# Substitutions in an antibody Fv modelled against an archaeal nucleotidyl transferase

The starting design was an antibody Fv set against a polymerase nucleotidyl transferase domain-containing protein from Thermococcus barophilus. All structures here were modelled, and every binding outcome is a prediction from those models rather than a measurement.

Target sequence: MLEEVKRIILEESSKLGITVENVILFGSRARGNYRKDSDWDILIIVKEPLSRTEYRELWRRIYEKVELPADILIVSKKDFEKLKGLKGYVYYYASKEGVKI

Starting design: VH: EVKLVESGGGLVQPGGSLSLSCAASGFYFNILTMTWVRQPPGKALEWLALISNLGPEGTTEYSASVKGRFTISRDNSQSILYLQMNALRAEDSATYYCTRVKFMFGLPNYWGQGTTLTVSS VL: DIQMTQSPASLSVSVGETVTITCRATKNIYKDLAWYQQKQGRSPQLLVYAASRLADGVPSRFSGSGSGTQFSLRINSLQSEDFGNYYCQHFGDFASTFGGGTKLEIK

The predicted pose of the binder on its target:
């Protein structure tokens, strides 16, 4: 299940020449306090900053192929490291409760 | 339970201004993209604006129909979404809905009950 | 930039019939299309996303199809609770737009 999601992410990223550093599951699914209909919150950390066009294209390719009700967020490693310490932003929660997949 | 409650609608003269608010509860407001959508009486839905919170400065986008006149903003400490509306026209008369979208430019998956604005002379 | 043309504008049908509502985009939007139902006096409810994926709790008599610029919502064996307004929406970009709507009325 998550193995297939990771495979899709790596495959579609490679097709666009985008290097993935990490894939992190966070939110209720990572905490273990989810409902049956809870989304799968997925953070993709990429090596280089993406243009808006690159972001949209990668996001769409993954969204169309992933069969889970997934919310996909993509961030550069630089921005993740800069922002993960800021409480109240998504990267803080991903860094505190996230699970590498 | 996710709740979105719009308020601030009313009767305004053409050229006037009004601020709408949307109180959010039951979810992590700070990490979500929020939008405004309106519906004139008996007419179709119209997306107006979005605001994301993916960094210290959120990203905003506006439809052409309201760009320059309307401003979307959020107060993350109070979990409130705002829509400042200036230079109001009769065609702005509508029910205004606050909506929630997770992390990305995607689908509104929760809607408030709406608040009604009437612009008339 | 992207406009959605929805047809028909209205439809008068009987319970038990099958209906199809169409939506056309002015540019290729791949499968970035959703369908909403709005009953009188209520907020819209998501029916279908990504052109063909049913939202949670939506009856299987609803189905979506299409890609690119042509999309359809099909309602098999229409029920009395299905009457109301239906909207398509292009999602996921700056100029997110809704179609003009289709009013589904009882005959």
């Amino acid at each position: 299940m998550l193995e297939e999601v990771k495979r899709i992410i790596l495959e579609e990223s490679s097709k666009l020449g985008i290097t993935v550093e990490n894939v992190i599951l966070f939110g209720s699914r990572a905490r273990g306090n989810y409902r049956k209909d809870s989304d799968w919150d997925i953070l993709i950390i990429v090596k280089e900053p993406l243009s808006r066009t690159e972001y949209r294209e990668l996001w769409r390719r993954i969204y169309e192929k992933v069969e889970l009700p997934a919310d996909i967020l993509i961030v550069s490693k630089k921005d993740f490291e800069k922002l993960k310490g800021l409480k109240g932003y998504v990267y803080y929660y991903a860094s505190k409760e996230g699970v590498k997949i | 339970e996710v709740k979105l409650v719009e308020s601030g609608g009313g009767l305004v003269q053409p050229g006037g201004s009004l601020s709408l608010s949307c109180a959010a509860s039951g979810f992590y407001f700070n990490i979500l993209t929020m939008t405004w959508v309106r519906q004139p009486p008996g007419k179709a839905l119209e997306w107006l604006a979005l605001i994301s919170n993916l960094g210290p400065e959120g990203t905003t986008e506006y439809s052409a129909s309201v760009k320059g006149r309307f401003t979307i903003s959020r107060d993350n400490s109070q979990s409130i979404l705002y829509l400042q509306m200036n230079a109001l026209r009769a065609e702005d008369s509508a029910t205004y809905y606050c909506t929630r979208v997770k992390f990305m430019f995607g689908l509104p998956n929760y809607w408030g009950q709406g608040t009604t604005l009437t612009v008339s002379s | 930039d992207i406009q959605m043309t929805q047809s028909p504008a209205s439809l008068s049908v009987s319970v038990g019939e099958t209906v199809t509502i169409t939506c056309r985009a002015t540019k290729n939007i791949y499968k970035d299309l959703a369908w909403y139902q709005q009953k009188q006096g209520r907020s819209p409810q998501l029916l279908v996303y990504a052109a063909s994926r049913l939202a949670d709790g939506v009856p299987s008599r609803f189905s979506g199809s299409g890609s690119g610029t042509q999309f359809s919502l099909r309602i098999n064996s229409l029920q009395s609770e299905d009457f109301g307004n239906y909207y398509c929406q292009h999602f996921g970009d700056f100029a997110s737009t809704f179609g003009g709507g289709t009013k589904l009325e009882i005959k």

Numbering runs sequentially along each chain, not by an antibody scheme. Binder residues are labelled heavy or light, and all others belong to the target.

Heavy Phe103 in CDR-H3 lay against Phe26 and the strand residues Asp71 and Leu73, while heavy Lys102 formed a salt bridge with Asp41. Heavy Ile31 rested on Val90 and Tyr93. Heavy Phe105 and the light chain covered the helical face from Arg52 to Glu64. Each candidate was compared with its parent, the best design so far.

## Candidate 1: heavy K102N, light G92D

With heavy K102N and light G92D, predicted binding came out weaker than for the parent. In CDR-H3, heavy Lys102 had paired with Asp41, and in CDR-L3 the backbone of light Gly92 had hydrogen-bonded to Arg56. The variant could not be placed with confidence, so removing a positive charge from an acidic patch was only a possible cause.

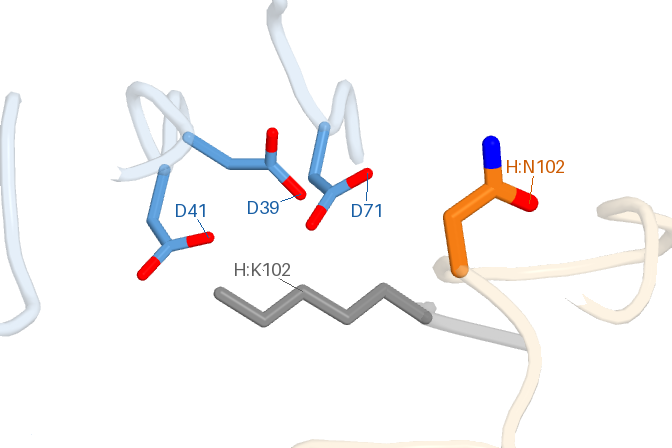
Heavy K102N near target Asp39, Asp41 and Asp71, with the old side chain gray, the new one orange and target residues blue. These views use one predicted model apiece and draw its polar contacts as dashes; some don't hold up in repeat predictions, and the text doesn't count them.

## Candidate 2: heavy L54R, light F94Y, light S96T

The variant with heavy L54R, light F94Y and light S96T was predicted to bind about as well as the parent. Heavy Leu54 in CDR-H2 had touched Leu73 and hydrogen-bonded through its backbone to Tyr91, but arginine found no lasting partner. Light Tyr94 only grazed Arg52, and light position 96 stayed out of contact. New packing of heavy Pro56 on Tyr89 may have compensated. The parent stayed.

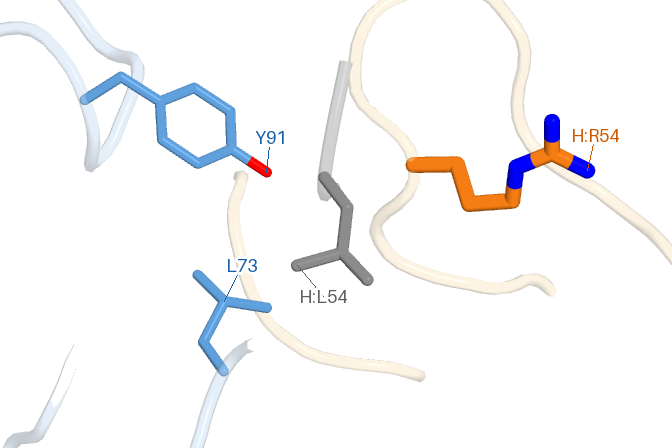
Heavy L54R with target Leu73 and Tyr91.

## Candidate 3: heavy I31V, heavy G55D, heavy F105Q

Heavy I31V, G55D and F105Q were introduced, and the predicted outcome was essentially no change. Heavy Val31 kept Val90 but lost Tyr93, and heavy position 55 remained peripheral. Heavy Gln105 still lay on Arg56 and Trp59, though not Tyr55, suggesting that an aromatic ring was not essential there. None was kept.

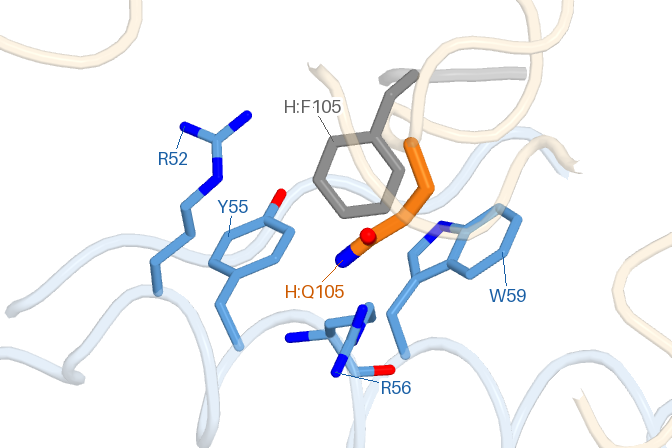
Heavy F105Q with target Arg52, Tyr55, Arg56 and Trp59.

## Candidate 4: heavy Y28R, heavy G55T

Upon heavy Y28R and G55T, the complex was predicted to form more readily. Heavy Tyr28 in CDR-H1 had lacked a stable contact, whereas arginine lay along Tyr93 and formed a salt bridge with Glu97, despite the nearby positive Arg31. Heavy Thr55, like glycine, only brushed Leu83 and Tyr89, and heavy Pro56 gained Tyr89. The arginine seemed the likelier contributor, though it was not tested alone. This became the parent.

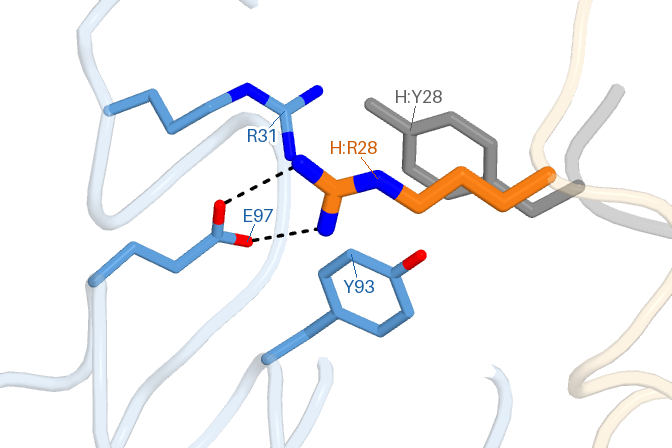
Heavy Y28R with target Arg31, Tyr93 and Glu97.

## Candidate 5: heavy K102M, light R53S, light F91L

The predicted affinity of the heavy K102M, light R53S and light F91L variant fell behind the parent's. Heavy Lys102 had been bridging Asp39, Asp41 and Asp71; uncharged methionine turned to Trp59 and Tyr63, and the pose shifted. Light Ser53 exchanged arginine's bonds to the target backbone for a hydrogen bond with Glu64, and light Leu91 lost Tyr63. As in candidate 1, the missing charge was a plausible cause.

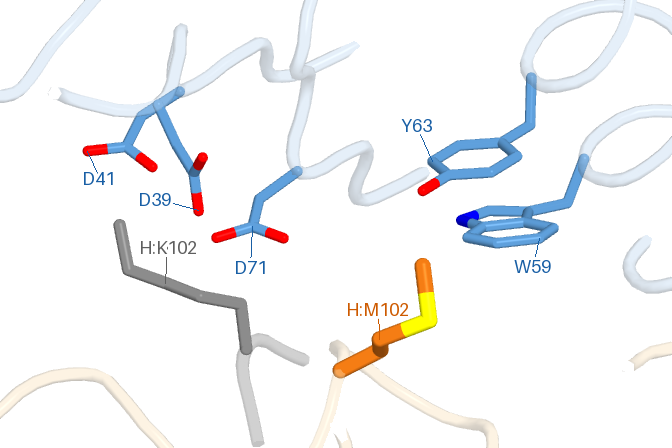
Heavy K102M with target Asp39, Asp41, Trp59, Tyr63 and Asp71.

## Candidate 6: heavy N109R, light D32L, light G92D

Heavy N109R, light D32L and light G92D rendered the binder more potent in the prediction. Heavy Arg109 in CDR-H3 turned a hydrogen bond with Asp39 into a salt bridge. Light Asp32 in CDR-L1 had paired with Arg56 but sat near the like-charged Glu64. Leucine removed that repulsion and nestled against Trp59, Arg60 and Tyr63, while light Asp92 took over the Arg56 pairing. All three were carried forward, with their separate shares unknown. The result also pointed to heavy K102N as the likelier problem in candidate 1.

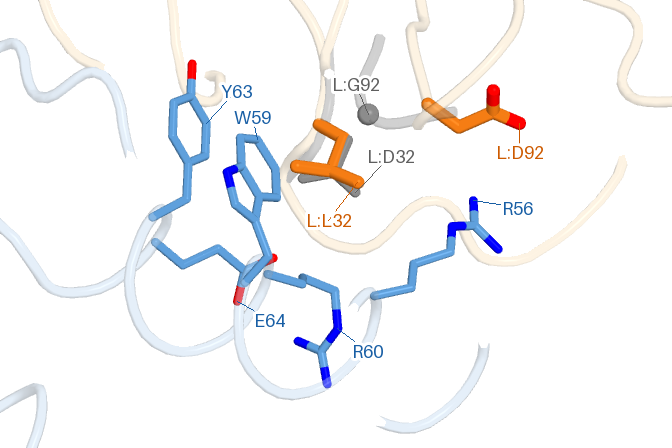
Light D32L and G92D with target Arg56, Trp59, Arg60, Tyr63 and Glu64.

## Candidate 7: heavy T55D, light L32D, light F94H

With heavy T55D, light L32D and light F94H, modelled binding came out weaker. Restoring light Asp32 recovered its Arg56 salt bridge but gave up leucine's packing, and light Phe91 lost Tyr63. Light His94 added a hydrogen bond to Arg52, while heavy Asp55 stayed marginal. This stretch of helix appeared to prefer nonpolar cover.

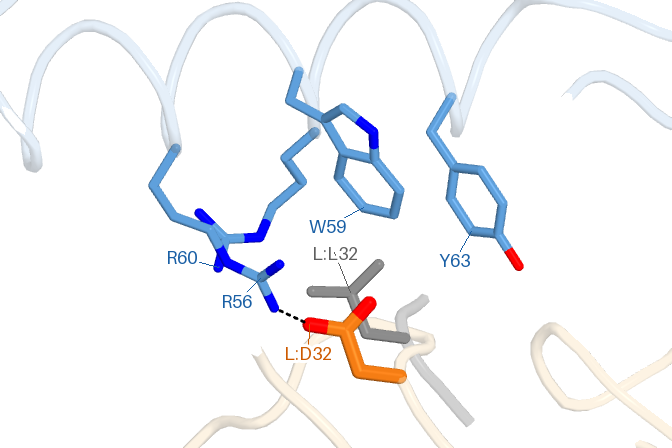
Light L32D with target Arg56, Trp59, Arg60 and Tyr63.

## Candidate 8: heavy N30Y, heavy F103Y

The heavy N30Y and F103Y variant was predicted to bind less well. Heavy Tyr30 kept Gly88 and added packing and a hydrogen bond with Tyr93. Heavy Tyr103 hydrogen-bonded to Asp41 but lost Val90, and heavy Asn53 no longer rested on Tyr89. The new polar bonds perhaps failed to repay the disturbed packing.

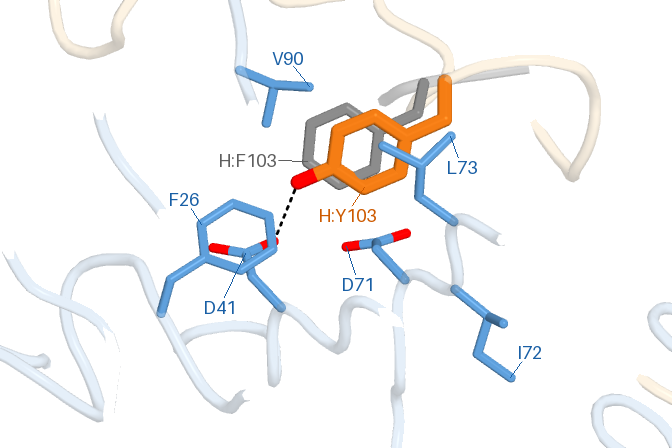
Heavy F103Y with target Phe26, Asp41, Asp71, Ile72, Leu73 and Val90.

## Candidate 9: heavy L54S, heavy T55G, light R53M

Heavy L54S, heavy T55G and light R53M were introduced, and predicted binding declined sharply. Heavy Ser54 lost Leu73, and heavy Gly55 merely skimmed Tyr89. In CDR-L2, light Met53 still touched Glu67 but could not reproduce arginine's hydrogen bonds to the backbone of Tyr63, Glu64 and Val66. Heavy Phe105 also left Tyr55 and Arg56. Since heavy Leu54 had been replaced without penalty before, the drop may have reflected several losses together.

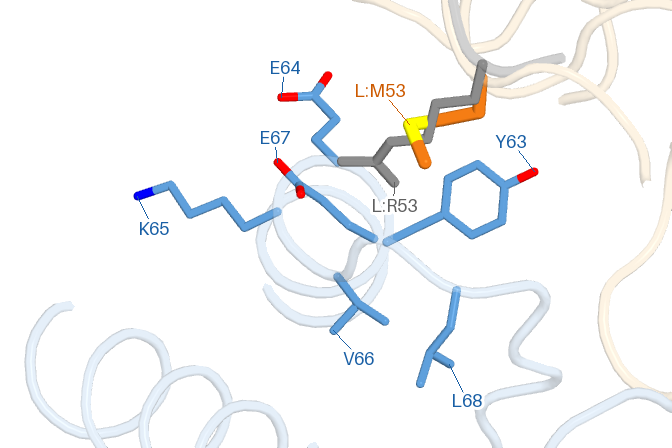
Light R53M beside the target segment from Tyr63 to Leu68.

## Candidate 10: heavy F103L, light Y30N, light F91S

Upon heavy F103L, light Y30N and light F91S, the complex was predicted to form less readily. Heavy Leu103 held only Asp71, gaining a backbone hydrogen bond but losing Phe26, Leu73 and Val90. Light Ser91 lost Tyr63, and light Asn30 moved from Arg60 to Glu64. Heavy Lys102 also released Asp41 and Asp71. Removing aromatic rings probably left too much nonpolar surface uncovered.

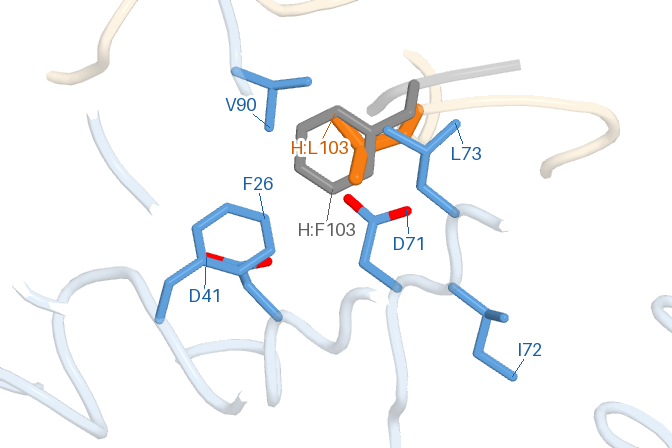
Heavy F103L with target Phe26, Asp41, Asp71, Ile72, Leu73 and Val90.

## Candidate 11: heavy L107N, light F94S

The predicted affinity of the heavy L107N and light F94S variant came out about even with the parent's. Heavy Leu107 had only grazed Tyr63, so asparagine had little to lose. Light Ser94 reduced the packing on Arg52 to a light touch. Both positions appeared tolerant, and the parent stayed.

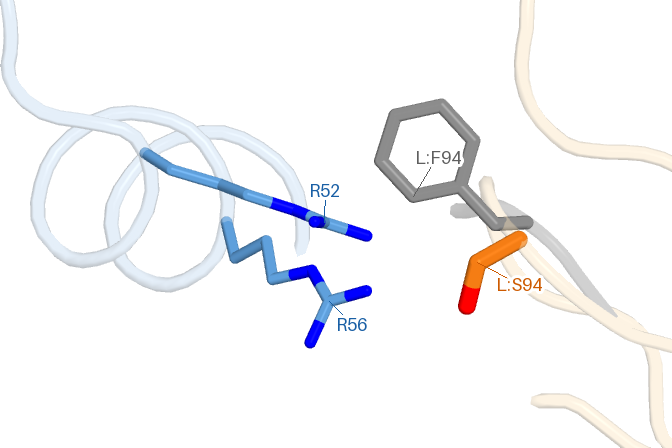
Light F94S with target Arg52 and Arg56.

## Candidate 12: light Y30M, light D93P

Light Y30M and D93P left the binder neither more nor less potent in the model. Light Met30 extended from Arg60 to Arg61 and Glu64. Light Pro93 gave up salt bridges with Arg52 and Arg56 and settled on Tyr55, Arg56 and Trp59, which heavy Phe105 vacated. Gains and losses seemed to cancel, and neither substitution was kept.

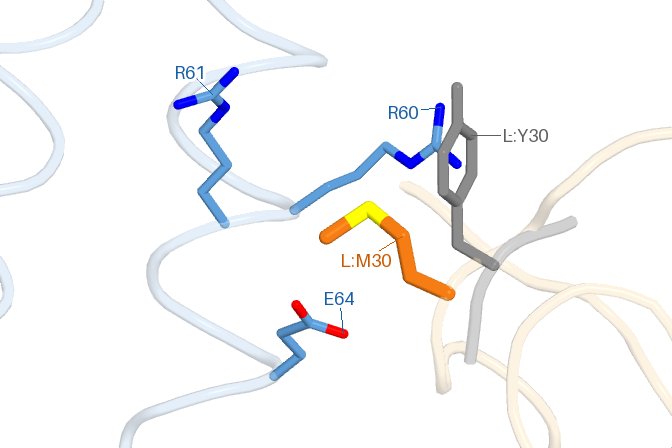
Light Y30M with target Arg60, Arg61 and Glu64.

## Candidate 13: heavy L54W, light D92M

With heavy L54W and light D92M, predicted binding came out weaker. Heavy Trp54, for all its bulk, reached only Leu73, as leucine had. Light Met92 traded the Arg56 salt bridge for packing on Arg60. Heavy Phe103 also lost Val90, and light Ala50 lost Tyr63. Either substitution could have been responsible.

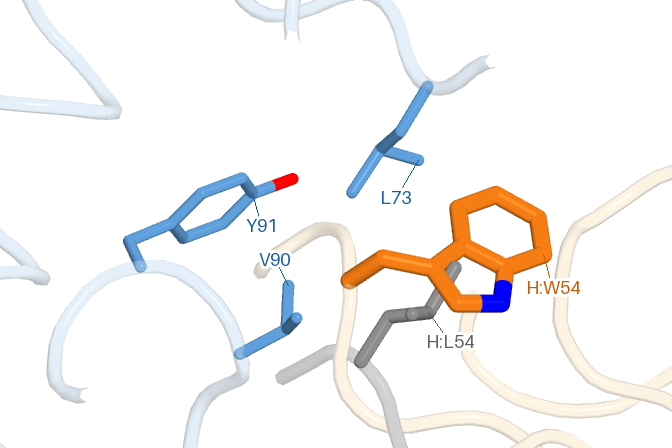
Heavy L54W with target Leu73, Val90 and Tyr91.

## Candidate 14: heavy N30S, heavy F103I, light F94Y

The variant with heavy N30S, heavy F103I and light F94Y was predicted to bind about the same. Heavy Ser30 hydrogen-bonded to the Gly88 backbone, and light Tyr94 covered Arg52 and Arg56. Heavy Ile103 lost Leu73 but kept Phe26, Asp71 and Val90. Tyrosine and leucine there had both lost Val90, so that contact may have mattered more than aromaticity. The parent stayed.

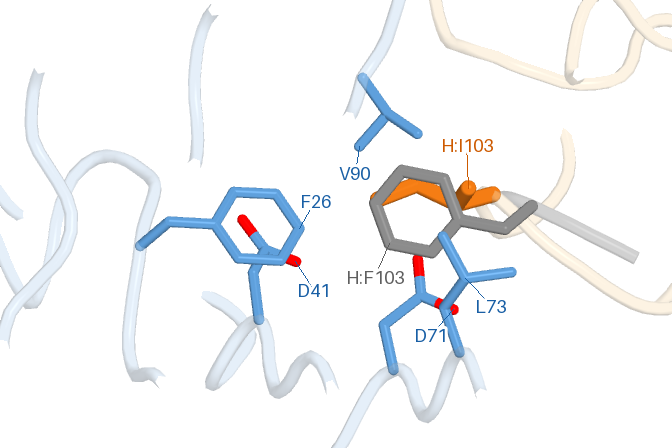
Heavy F103I with target Phe26, Asp41, Asp71, Leu73 and Val90.

## Candidate 15: heavy L32R, heavy M104G

Heavy L32R and M104G were introduced, and the predicted outcome was an improvement. Heavy Leu32 in CDR-H1 had made no lasting contact, but arginine formed salt bridges with Asp41 and Asp71. Heavy Lys102 ceded those partners and paired with Asp39, spreading positive charge across the acidic patch. Heavy Gly104 gave up methionine's contact with Tyr55, though its flexibility may have helped CDR-H3 adjust. Both were carried forward, with neither tested alone.

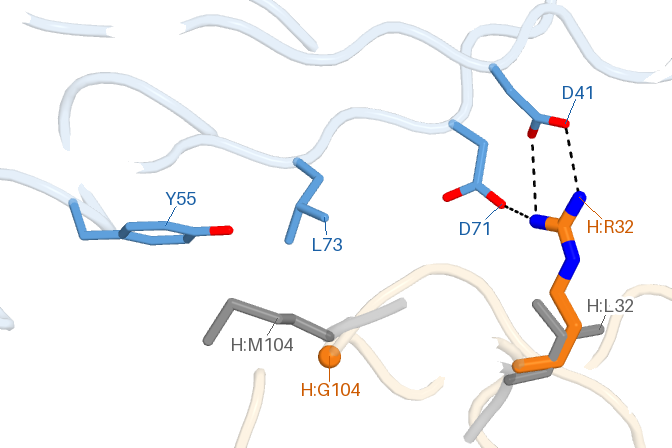
Heavy L32R and M104G with target Asp41, Tyr55, Asp71 and Leu73.

## Candidate 16: light L32I, light R53S

Upon light L32I and R53S, the complex was predicted to form about as readily. Light Ile32 covered Arg60 and Tyr63 just as leucine had. Light Ser53 lost all of arginine's contacts, which argued against that arginine alone explaining the declines in candidates 5 and 9. The parent stayed.

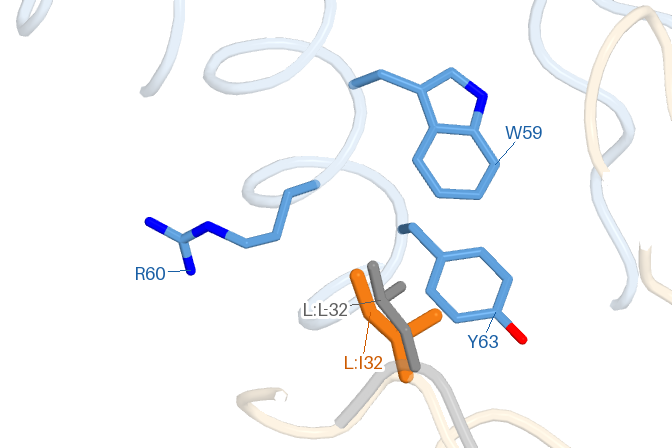
Light L32I with target Trp59, Arg60 and Tyr63.

## Candidate 17: heavy N53D, heavy P56L

The predicted affinity of the heavy N53D and P56L variant came out behind the parent's. In CDR-H2, heavy Asp53 retained little of asparagine's contact with Tyr89, and heavy Leu56 kept Tyr89 while exchanging Leu86 for Leu83. These modest changes did not clearly explain the decline, though losing proline may have loosened the loop.

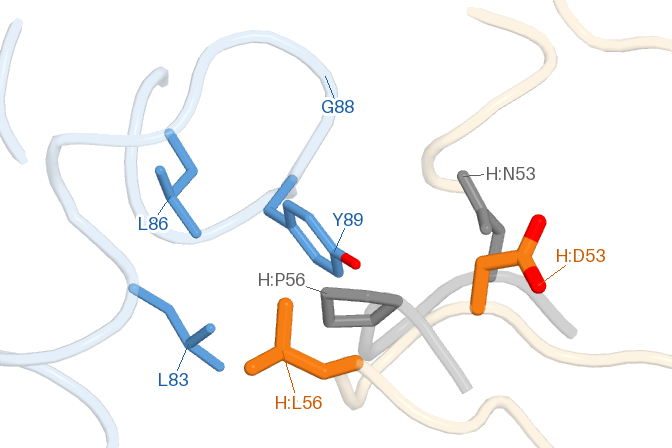
Heavy P56L and N53D with target Leu83, Leu86, Gly88 and Tyr89.

## The final design

Candidate 15 was the best overall, with a confidently modelled interface and far stronger predicted binding than the start. It carried heavy Y28R, L32R, G55T, M104G and N109R, with light D32L and G92D.

Final design: VH: EVKLVESGGGLVQPGGSLSLSCAASGFRFNIRTMTWVRQPPGKALEWLALISNLTPEGTTEYSASVKGRFTISRDNSQSILYLQMNALRAEDSATYYCTRVKFGFGLPRYWGQGTTLTVSS VL: DIQMTQSPASLSVSVGETVTITCRATKNIYKLLAWYQQKQGRSPQLLVYAASRLADGVPSRFSGSGSGTQFSLRINSLQSEDFGNYYCQHFDDFASTFGGGTKLEIK

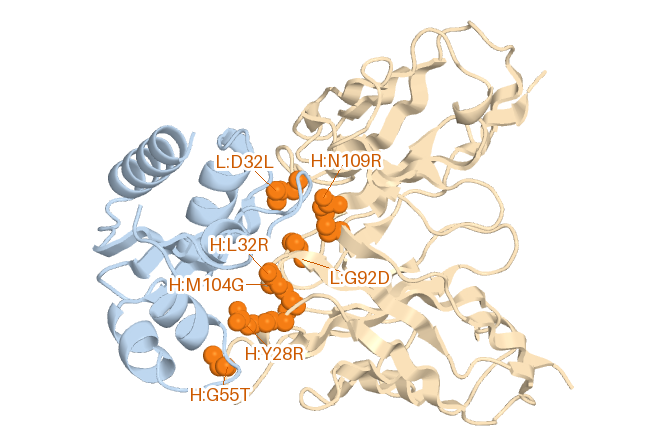
The final complex, with the target pale blue, the binder pale orange and side chains that differ from the start as orange spheres.

## What this target wants from a binder

The predictions favored positive side chains facing the acidic patch of Asp39, Asp41 and Asp71, supplied by heavy Arg32, Lys102 and Arg109. They also favored heavy Arg28 beside Tyr93 and Glu97.

Nonpolar packing was favored in two places. Heavy position 103 suited phenylalanine or isoleucine reaching Phe26 and Val90. The helix around Trp59, Arg60 and Tyr63 suited leucine or isoleucine at light position 32, with light Phe91 alongside. Aspartates in CDR-L3 complemented Arg52 and Arg56, although light Asp93 was replaceable and light Asp92 no longer held its salt bridge in the final model.

Light position 94 and heavy positions 105 and 107 appeared forgiving. The predictions argued against neutralizing heavy Lys102, shrinking light Phe91, returning aspartate to light position 32 or giving up Val90 for a polar bond. Because substitutions always came in groups, each of these preferences remains an inference.